# Changing an antibody Fv against a Fis-like protein

The target is the putative Fis-like DNA-binding protein of Xylella fastidiosa, its residues written without a prefix: MNVVPSRPEVSRGSPKSPLREHVAQVVRRYLRDLDGCDANDLYNMVLREMEIPLLVEVLNHCEGNQSRAAALLGIHRATLRKKLKEYGLV

The starting Fv, with heavy (H:) and light (L:) chains each numbered sequentially, is: VH: EVQLVQSGAEVKKPGASVKVSCKASGYTSTSPLIHWVRQAPGQGLEWIGYIFSFSGYITYARKFQGRVTMTADTSTSTVYMELSSLRSEDTAVYYCARYVWDDGKLIAYWGQGTLVTVSS VL: DVQVTQSPSSLSASVGDRVTITCRSSQSISDDDGDYYFSWYLHKPGKAPQLLIYEVSNRASGVPDRFSGSGSGTDFTLTISSLQPEDFATYYCQQMRVSTSTFGQGTKVEIK

Here is the predicted structure of the unmutated complex.
């Protein structure tokens, strides 16, 4: 007498971490750690987390050509230059 | 006023590791990139890399890849640079630096430097 | 990789002299429509480097008028129009890119 159990055994080989979930996770951690402290500049803190790797990776792809990188990013070259300066990347 | 305060001088043997800290003190809530630069005796300035302290996003100079590790502790506004497999030519003053745009002008903030001496 | 060659490696000068230091980059940075991420630093033993000039020709805050920068393409120059006692130091040029930074070898300016 054999009972063959049907079990959906799913083993996830790779984690998936969509950008939106990573951002939410970072924000939840920051808000939890505030614990009664005044928050300021959260918007820019989170924005820098996303923008800096975005800008660096696109510029590396474009071999440092800022005009090409700005076109890929869909922003004006002057905007790209301003952000790079703001972040100390140039 | 922002200041970068580094950990004290270190003496190490070849093959060891060293971990230098750089704490942002004074007033800022931003998490800008922190650069690391060194100068060996009788040599020029040499860029090691940078770290974005909030996420730990990093870029290392090619010469140091595989030996350098940069980390950050956002709760203390401190970044760290660890150099492993030390050699005598790693004897140098190690600096952290931050660049800030204020009122349309660039301001460079530098730590005081940390002397690392590697000798048998 | 970008290489930056600085000259001279040293020079001797007197207070009041005009001093010129040059750097040559192995790659032009003007292919980005004329914006140059090129800086000059002053460095004295036992002190942190001090930014003098950024973006080729802009003086950093508190830097006296006697310091000026110029250049384009691959060739860049720092000029000290009238050397002062506090200017005896080593000078470095720096080219910044998003994923790398390269310093020149330095120019030691010594009292004659």
């Amino acid at each position: 007498m054999n009972v063959v159990p049907s079990r959906p055994e799913v083993s996830r080989g790779s984690p998936k971490s969509p950008l939106r979930e990573h951002v939410a996770q970072v924000v939840r951690r920051y808000l939890r750690d505030l614990d009664g402290c005044d928050a300021n500049d959260l918007y820019n803190m989170v924005l820098r987390e996303m923008e800096i790797p975005l800008l660096v990776e696109v510029l590396n792809h474009c071999e440092g050509n800022q005009s090409r990188a700005a076109a890929l990013l869909g922003i004006h070259r002057a905007t790209l230059r301003k952000k790079l300066k703001e972040y100390g990347l140039v | 006023e922002v200041q970068l305060v580094q950990s004290g001088a270190e003496v190490k043997k070849p093959g060891a590791s060293v971990k230098v800290s750089c704490k942002a003190s004074g007033y800022t809530s931003t998490s800008p990139l922190i650069h690391w630069v060194r100068q060996a005796p009788g040599q020029g300035l040499e860029w090691i890399g940078y770290i974005f302290s909030f996420s730990g996003y990093i870029t290392y100079a090619r010469k140091f890849q595989g030996r350098v590790t940069m980390t950050a502790d956002t709760s203390t506004s401190t970044v760290y640079m660890e150099l492993s497999s030390l050699r005598s030519e790693d004897t140098a003053v190690y600096y952290c630096a931050r660049y800030v745009w204020d009122d349309g002008k660039l301001i460079a903030y530098w730590g005081q430097g940390t002397l690392v001496t590697v000798s048998s | 990789d970008v290489q930056v060659t600085q000259s001279p490696s040293s020079l001797s000068a007197s207070v009041g002299d005009r001093v010129t230091i040059t750097c040559r980059s192995s790659q032009s940075i003007s292919d980005d429509d004329g914006d140059y991420y090129f800086s000059w630093y002053l460095h004295k033993p036992g002190k942190a480097p001090q930014l003098l000039i950024y973006e080729v020709s802009n003086r950093a805050s508190g830097v006296p008028d006697r310091f000026s920068g110029s250049g384009s393409g691959t060739d860049f120059t720092l000029t000290i129009s009238s050397l002062q006692p506090e200017d005896f130091a080593t000078y470095y040029c720096q080219q910044m890119r998003v994923s790398t930074s390269t310093f020149g070898q330095g120019t030691k300016v010594e009292i004659k």

All structures and binding effects here are model predictions, so experiments might show something different.

## Round 1: H:T30R and L:R97T

How do H:T30R and L:R97T affect complex formation? It is predicted to be about the same, so the parent sequence, meaning the best design so far, stays.

H:Thr30 rests against Arg48, whereas arginine only grazes Glu86. Shortening L:Arg97 removes faint contacts with Glu63 and Gly64. The Fv repositions, and contacts gained elsewhere may offset those lost.

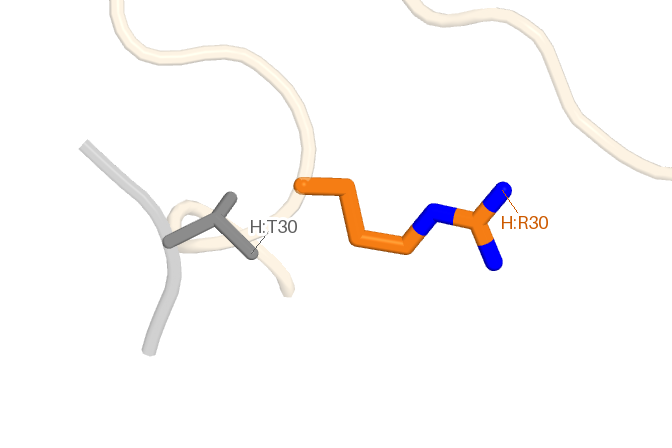
H:T30R, with the old binder overlaid on the new pose, shows the old side chain in gray and the new in orange; target residues, otherwise blue, are too distant to draw. Only one of the repeated predictions is pictured each time, with dashes for its possible hydrogen bonds; the description keeps to bonds found in a majority of the models.

## Round 2: H:W101Q and L:D33F

Does the H:W101Q, L:D33F variant outperform the parent sequence? No, it is predicted to bind less well and is dropped.

H:Trp101 lies against Lys85 and hydrogen-bonds to its backbone, but glutamine hardly reaches it. L:Phe33 covers Arg77, Ala78 and Arg81, at the cost of the aspartate's salt bridge to Arg77. Either loss could matter.

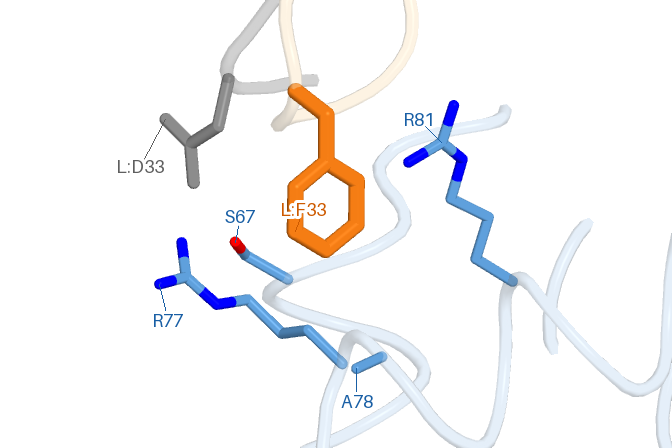
L:D33F is shown with Ser67, Arg77, Ala78 and Arg81.

## Round 3: H:W101E and L:D33L

Are H:W101E and L:D33L a good or bad idea for binding? A mildly bad one: predicted binding slips slightly, and neither is kept.

H:Glu101 trades tryptophan's backbone hydrogen bond for a salt bridge to Lys85. L:Leu33 touches Arg77 but cannot pair with its charge. The new salt bridge may partly repay the lost one.

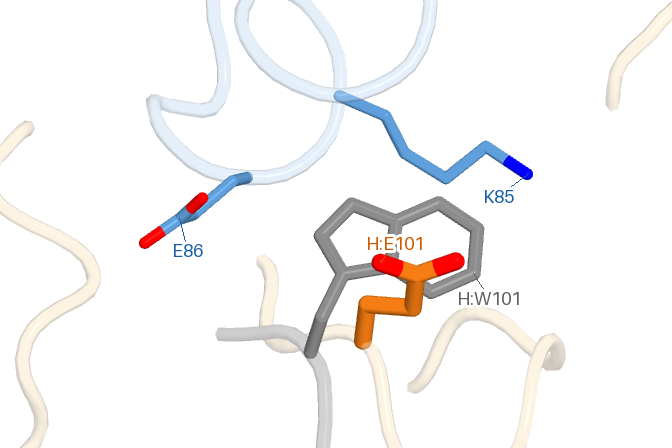
H:W101E is shown with Lys85 and Glu86.

## Round 4: H:L33V and H:W101Y

What do H:L33V and H:W101Y do to complex formation? They are predicted to leave it much as it is, and the parent sequence stays.

Valine in CDR-H1 keeps leucine's nonpolar contact with Leu89. Tyrosine in CDR-H3 still lies against Lys85, though without the backbone hydrogen bond, suggesting that a smaller aromatic ring can serve there.

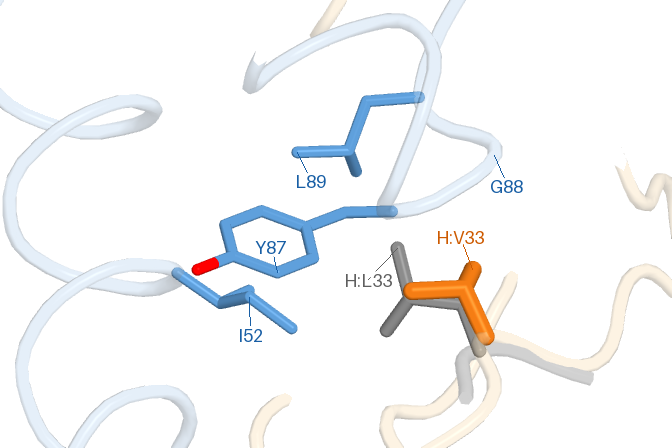
H:L33V is shown with Ile52, Tyr87, Gly88 and Leu89.

## Round 5: H:W101Y and L:D32W

Does H:W101Y with L:D32W beat the parent sequence? Yes, predicted binding improves, and both changes carry forward.

H:Tyr101 again keeps the Lys85 contact without the hydrogen bond. L:Asp32 only brushes Asn65, Gln66, Ser67 and Arg77, and tryptophan finds no consistent partner. L:Val98 newly reaches Leu84, but the contacts do not clearly explain the gain.

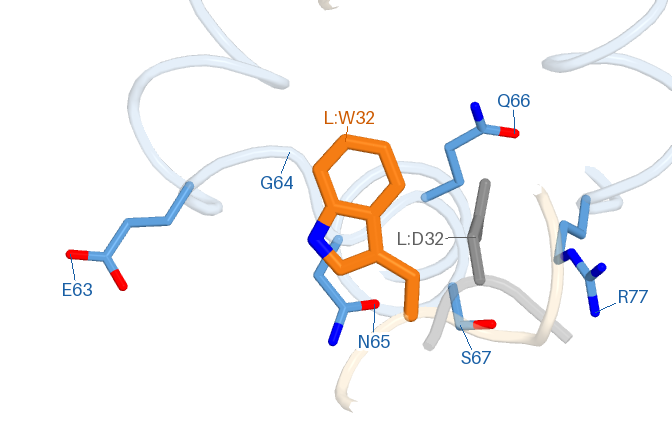
L:D32W is shown with Glu63 through Ser67, and Arg77.

## Round 6: H:F52H and L:Y37W

Is pairing H:F52H with L:Y37W a good or bad idea? A bad one: modelled binding drops, and the pair is discarded.

H:Phe52 in CDR-H2 spans Arg48, Glu49 and Ile52 on a target helix, while the smaller, more polar histidine retains only Ile52. L:Trp37 meets Lys85 and Val90 as tyrosine does, making the heavy-chain change the likelier cause.

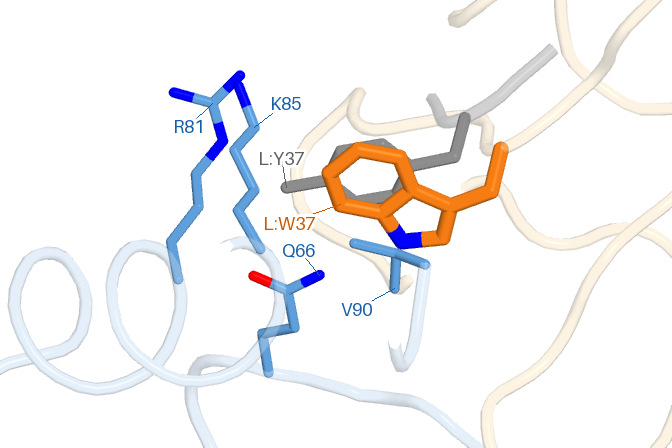
L:Y37W is shown with Gln66, Arg81, Lys85 and Val90.

## Round 7: H:L33P and H:D102H

How does complex formation respond to H:L33P and H:D102H? It is predicted to be favored, and this variant becomes the parent sequence.

Proline sits against Gly88, in place of leucine's contact with Leu89. The Fv settles differently, with H:Phe52 reaching Leu89 and leaving Arg48. Proline's rigidity may shape CDR-H1 to suit the target's tail. Neither H:Asp102 nor H:His102 holds a target contact, though removing that charge could act indirectly.

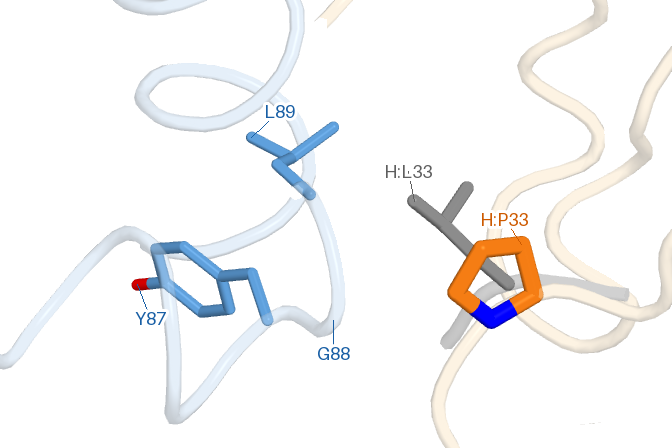
H:L33P is shown with Tyr87, Gly88 and Leu89.

## Round 8: H:K105T and L:W32D

Does the H:K105T, L:W32D variant bind better than the parent sequence? No, they are predicted to perform alike, so nothing is adopted.

Neither residue at H:105 engages the target. L:Trp32 now leans on Gln66, while the restored aspartate merely skims Arg77. The tryptophan therefore looks dispensable in this setting.

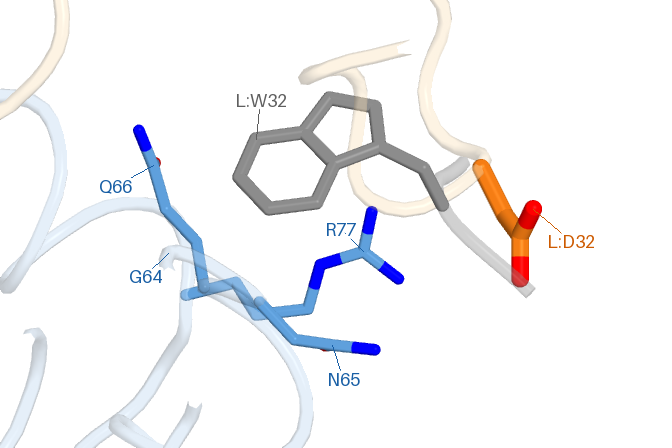
L:W32D is shown with Gly64, Asn65, Gln66 and Arg77.

## Round 9: L:W32D and L:T100D

L:W32D with L:T100D: good idea or bad? Bad, as predicted affinity falls, and the parent sequence stands.

L:Asp32 exchanges tryptophan's Gln66 contact for hydrogen bonds to Ser67 and a salt bridge to Arg77. Neither residue at L:100 has a lasting target contact, yet nearby L:Met96 loses Val90. Since round 8 tolerates L:W32D, the added charge at L:100 may be unsettling CDR-L3.

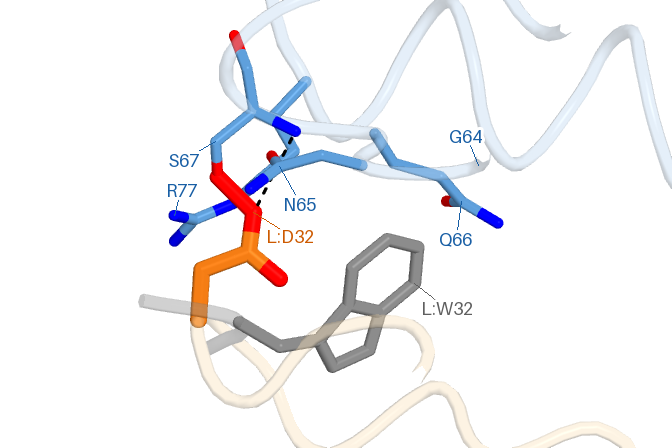
L:W32D is shown with Gly64 through Ser67, and Arg77.

## Round 10: H:Y101W and L:W32D

What happens to complex formation with H:Y101W and L:W32D? It is predicted to be essentially unaffected, and neither reversal is kept.

H:Trp101 retains Lys85 and adds a hydrogen bond to the Val90 backbone. L:Asp32 gives up Gln66, and in the altered pose L:Ser99 loses its bond to Asn60. The round 5 pair seems to matter less in this parent sequence.

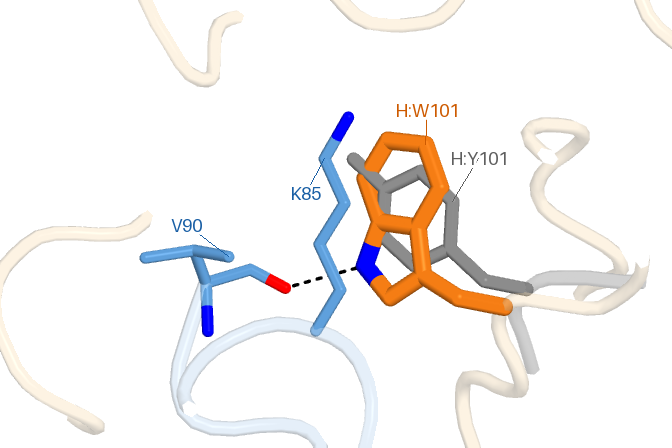
H:Y101W is shown with Lys85 and Val90.

## Round 11: L:Q27H and L:Y37L

Do L:Q27H and L:Y37L improve on the parent sequence? No, the variant underperforms in predicted binding and is set aside.

Replacing L:Gln27 removes only a marginal contact with Glu63. L:Tyr37 lies against Lys85 and Val90, whereas leucine scarcely reaches Val90, and L:Met96 loses that residue too. A looser hold on the target's C-terminus is a plausible cause.

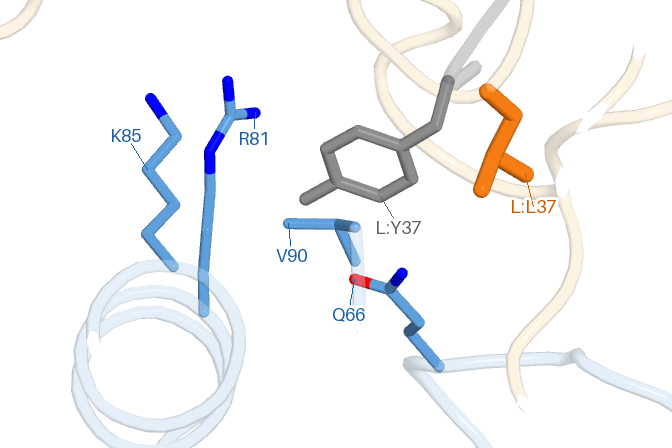
L:Y37L is shown with Gln66, Arg81, Lys85 and Val90.

## Round 12: H:S31Q and H:F52D

Are H:S31Q and H:F52D good or bad for binding? Very bad: predicted binding falls sharply, and both are rejected.

H:Gln31 preserves serine's backbone hydrogen bond to Arg48. H:Asp52 gains a salt bridge to Arg48 and stays near Ile52, but loses phenylalanine's contact with Leu89 as the Fv moves. Putting a charge on this nonpolar patch probably costs more than the salt bridge returns.

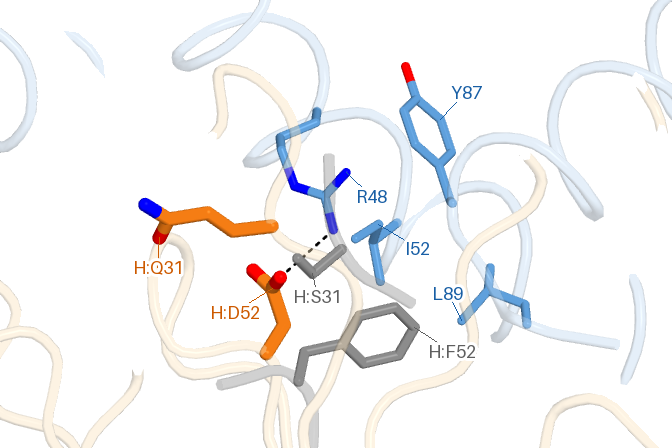
H:F52D and H:S31Q are shown with Arg48, Ile52, Tyr87 and Leu89.

## Round 13: H:P33T and H:Y101W

What is the effect of H:P33T and H:Y101W on complex formation? It is predicted to be disfavored, so the parent sequence remains.

Threonine replaces proline's Gly88 contact with a hydrogen bond to the Tyr87 backbone, and H:Phe52 loses Leu89. H:Trp101 keeps Lys85 and bonds to Val90, as it does in the neutral round 10, so suspicion falls on the loss of proline.

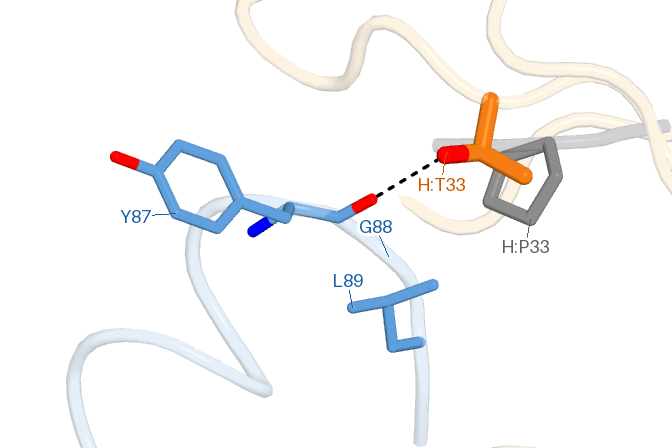
H:P33T is shown with Tyr87, Gly88 and Leu89.

## Round 14: H:S29F and L:R97S

Does the H:S29F, L:R97S variant outdo the parent sequence? No, its computed binding is weaker, and it is not retained.

H:Phe29 loses serine's faint contact with Arg48 and finds no replacement. L:Arg97 now hydrogen-bonds to the Glu63 backbone, while the short serine only brushes Leu89. That bond also disappears in round 8 without penalty, so its loss is an incomplete explanation.

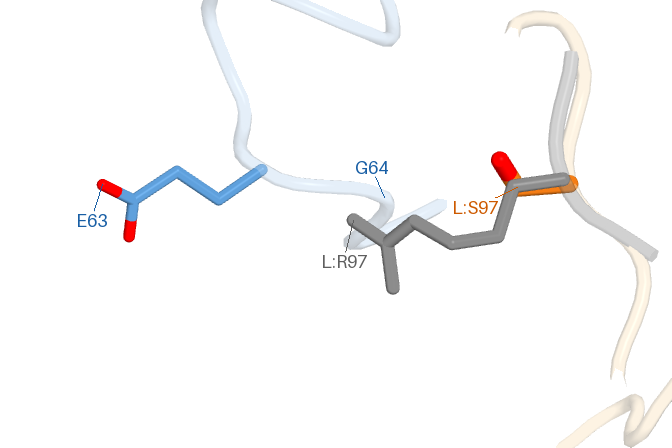
L:R97S is shown with Glu63 and Gly64.

## Round 15: L:S99G and L:T100I

Is L:S99G with L:T100I a good or bad idea? A good one: predicted affinity rises, and both join the parent sequence.

L:Ser99 hydrogen-bonds to Asn60, whereas glycine bonds backbone to backbone with Leu89. Having no side chain may let CDR-L3 fit more closely along the target's tail. L:Ile100, like threonine, makes no regular target contact but could influence the loop's shape, so neither change earns sole credit. H:Ser31 and H:Phe52 also gain contact with Tyr87.

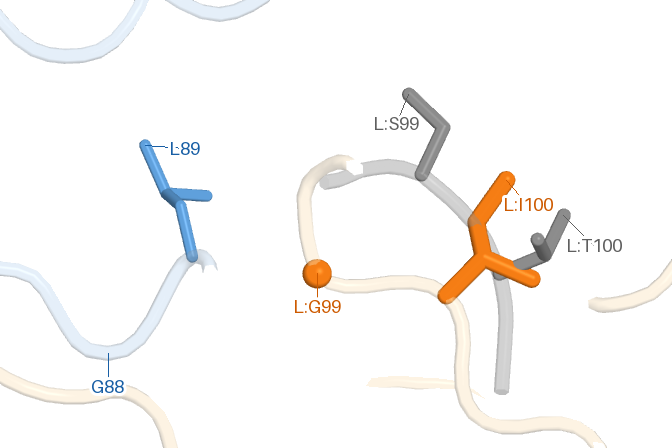
L:S99G and L:T100I are shown with Gly88 and Leu89, the old binder overlaid on the new pose.

## Round 16: H:A108D and L:D33Y

How do H:A108D and L:D33Y alter complex formation? The prediction is that it is probably disfavored, and neither carries forward.

L:Asp33 holds Arg77 through a salt bridge and a backbone hydrogen bond. Tyrosine gives up both and rests on Arg81. Position H:108 has no stable target contact either way, though its new charge could act indirectly.

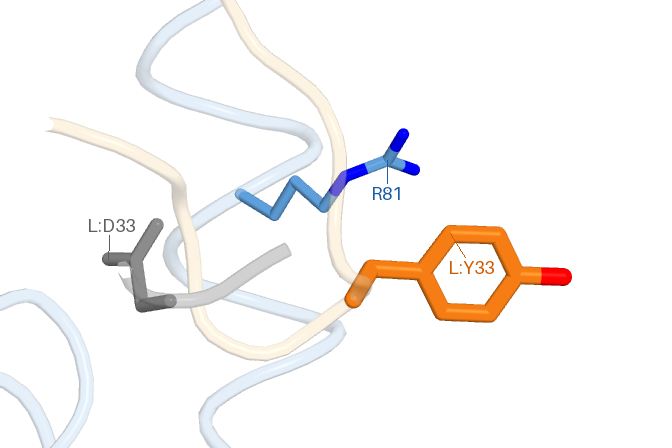
L:D33Y is shown with Arg81, the old binder overlaid on the new pose.

## Round 17: H:S31W and L:D33Y

Does H:S31W with L:D33Y outperform the parent sequence? No, it is expected to bind less well and is dropped.

H:Ser31 hydrogen-bonds to Arg48 and touches Glu86 and Tyr87, while tryptophan lies against Met45 and Arg48. L:Tyr33 bonds to Ser67 and contacts Arg77, but the salt bridge is again missing.

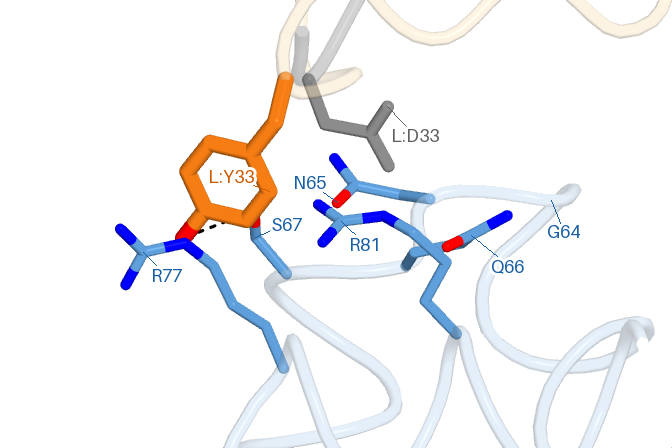
L:D33Y is shown with Gly64 through Ser67, Arg77 and Arg81.

## Round 18: H:S31W and H:Y50R

H:S31W with H:Y50R: good idea or bad? Neither, really. Predicted binding holds steady, and the parent sequence stays.

H:Trp31 again swaps serine's contacts for packing against Met45 and Arg48. H:Tyr50 only skims Val56 and Leu89, and arginine skims just Val56. Tolerance of the tryptophan here points to L:D33Y as the likelier liability in round 17.

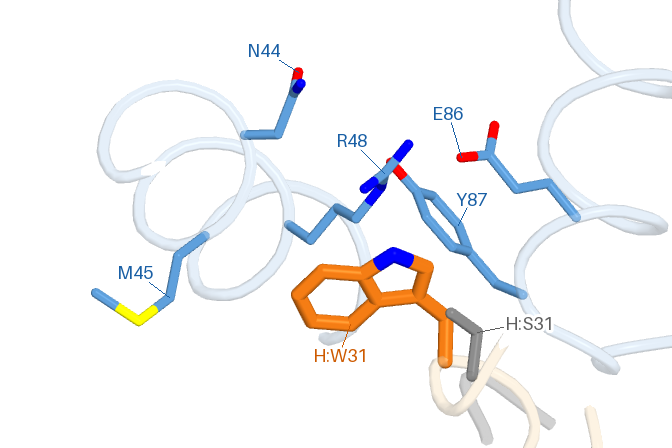
H:S31W is shown with Asn44, Met45, Arg48, Glu86 and Tyr87.

## Round 19: H:S31G and L:R97Y

What do H:S31G and L:R97Y mean for complex formation? It is predicted, with some doubt, to be disfavored, so both are left out.

Glycine loses serine's bond to Arg48 and most of its contact with Glu86 and Tyr87. L:Tyr97 lies along Glu63 and Gly64, bonding to the Gly64 backbone where arginine bonds to that of Glu63. The Fv reorients and L:Tyr37 loses Lys85, leaving several possible causes.

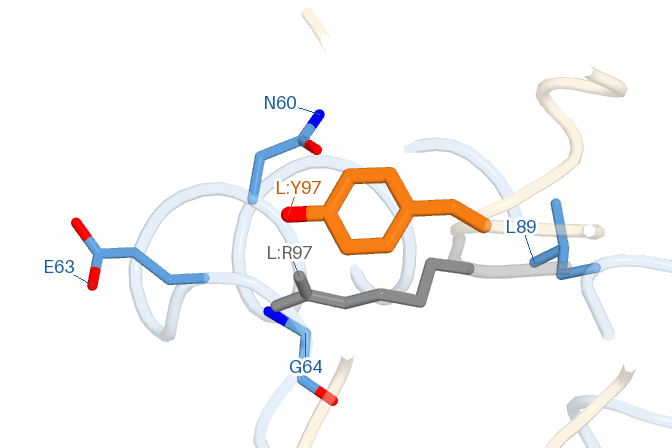
L:R97Y is shown with Asn60, Glu63, Gly64 and Leu89.

## The resulting design

The best design overall comes from round 15 and carries H:L33P, H:W101Y, H:D102H, L:D32W, L:S99G and L:T100I. Its predicted binding is far better than that of the starting Fv, with moderate confidence in the modelled interface.

Its sequence is: VH: EVQLVQSGAEVKKPGASVKVSCKASGYTSTSPPIHWVRQAPGQGLEWIGYIFSFSGYITYARKFQGRVTMTADTSTSTVYMELSSLRSEDTAVYYCARYVYHDGKLIAYWGQGTLVTVSS VL: DVQVTQSPSSLSASVGDRVTITCRSSQSISDWDGDYYFSWYLHKPGKAPQLLIYEVSNRASGVPDRFSGSGSGTDFTLTISSLQPEDFATYYCQQMRVGISTFGQGTKVEIK

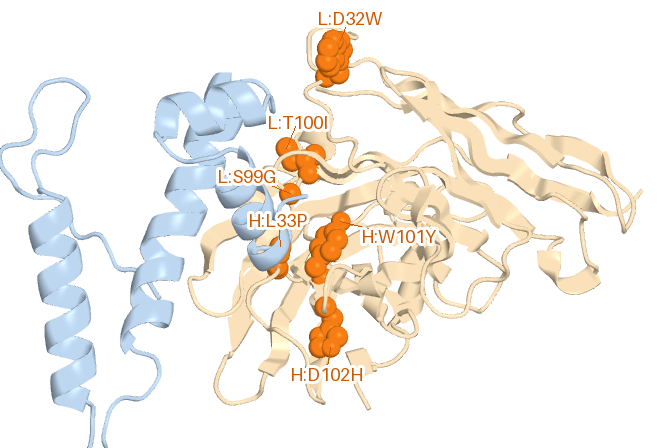
The whole final complex shows the target in pale blue, the binder in pale orange and side chains that differ from the start as orange spheres.

## What this target wants from a binder

The predictions favor a close fit around the target's C-terminal tail. H:Pro33 sits against Gly88, L:Val98 and L:Gly99 make backbone hydrogen bonds with Leu89, and L:Met96 covers Val90. The proline and glycine each arrive with a partner change, H:His102 and L:Ile100 respectively, so they are best kept as pairs.

Aromatic side chains are favored around that tail and the neighboring helices. H:Phe52 spans Ile52, Tyr87 and Leu89, and L:Tyr37 meets Lys85 and Val90. Either tyrosine or tryptophan appears to serve at H:101, against Lys85. H:Tyr57, which is never varied, covers Ile52, Pro53 and Val56.

The target's basic helix is matched by acidic residues: L:Asp33 pairs with Arg77, L:Asp35 with Arg77 and Arg81, and L:Glu55 with Lys85. Only L:Asp33 is tested, always alongside another change, and every variant lacking it trends worse.

The predictions thus argue against hydrophobic or aromatic replacements for L:Asp33, polar or charged residues at H:52, leucine at L:37, threonine at H:33 and aspartate at L:100, although each warning is inferred from paired changes. They favor keeping the existing charge pairs and the nonpolar fit over adding a salt bridge at the expense of either.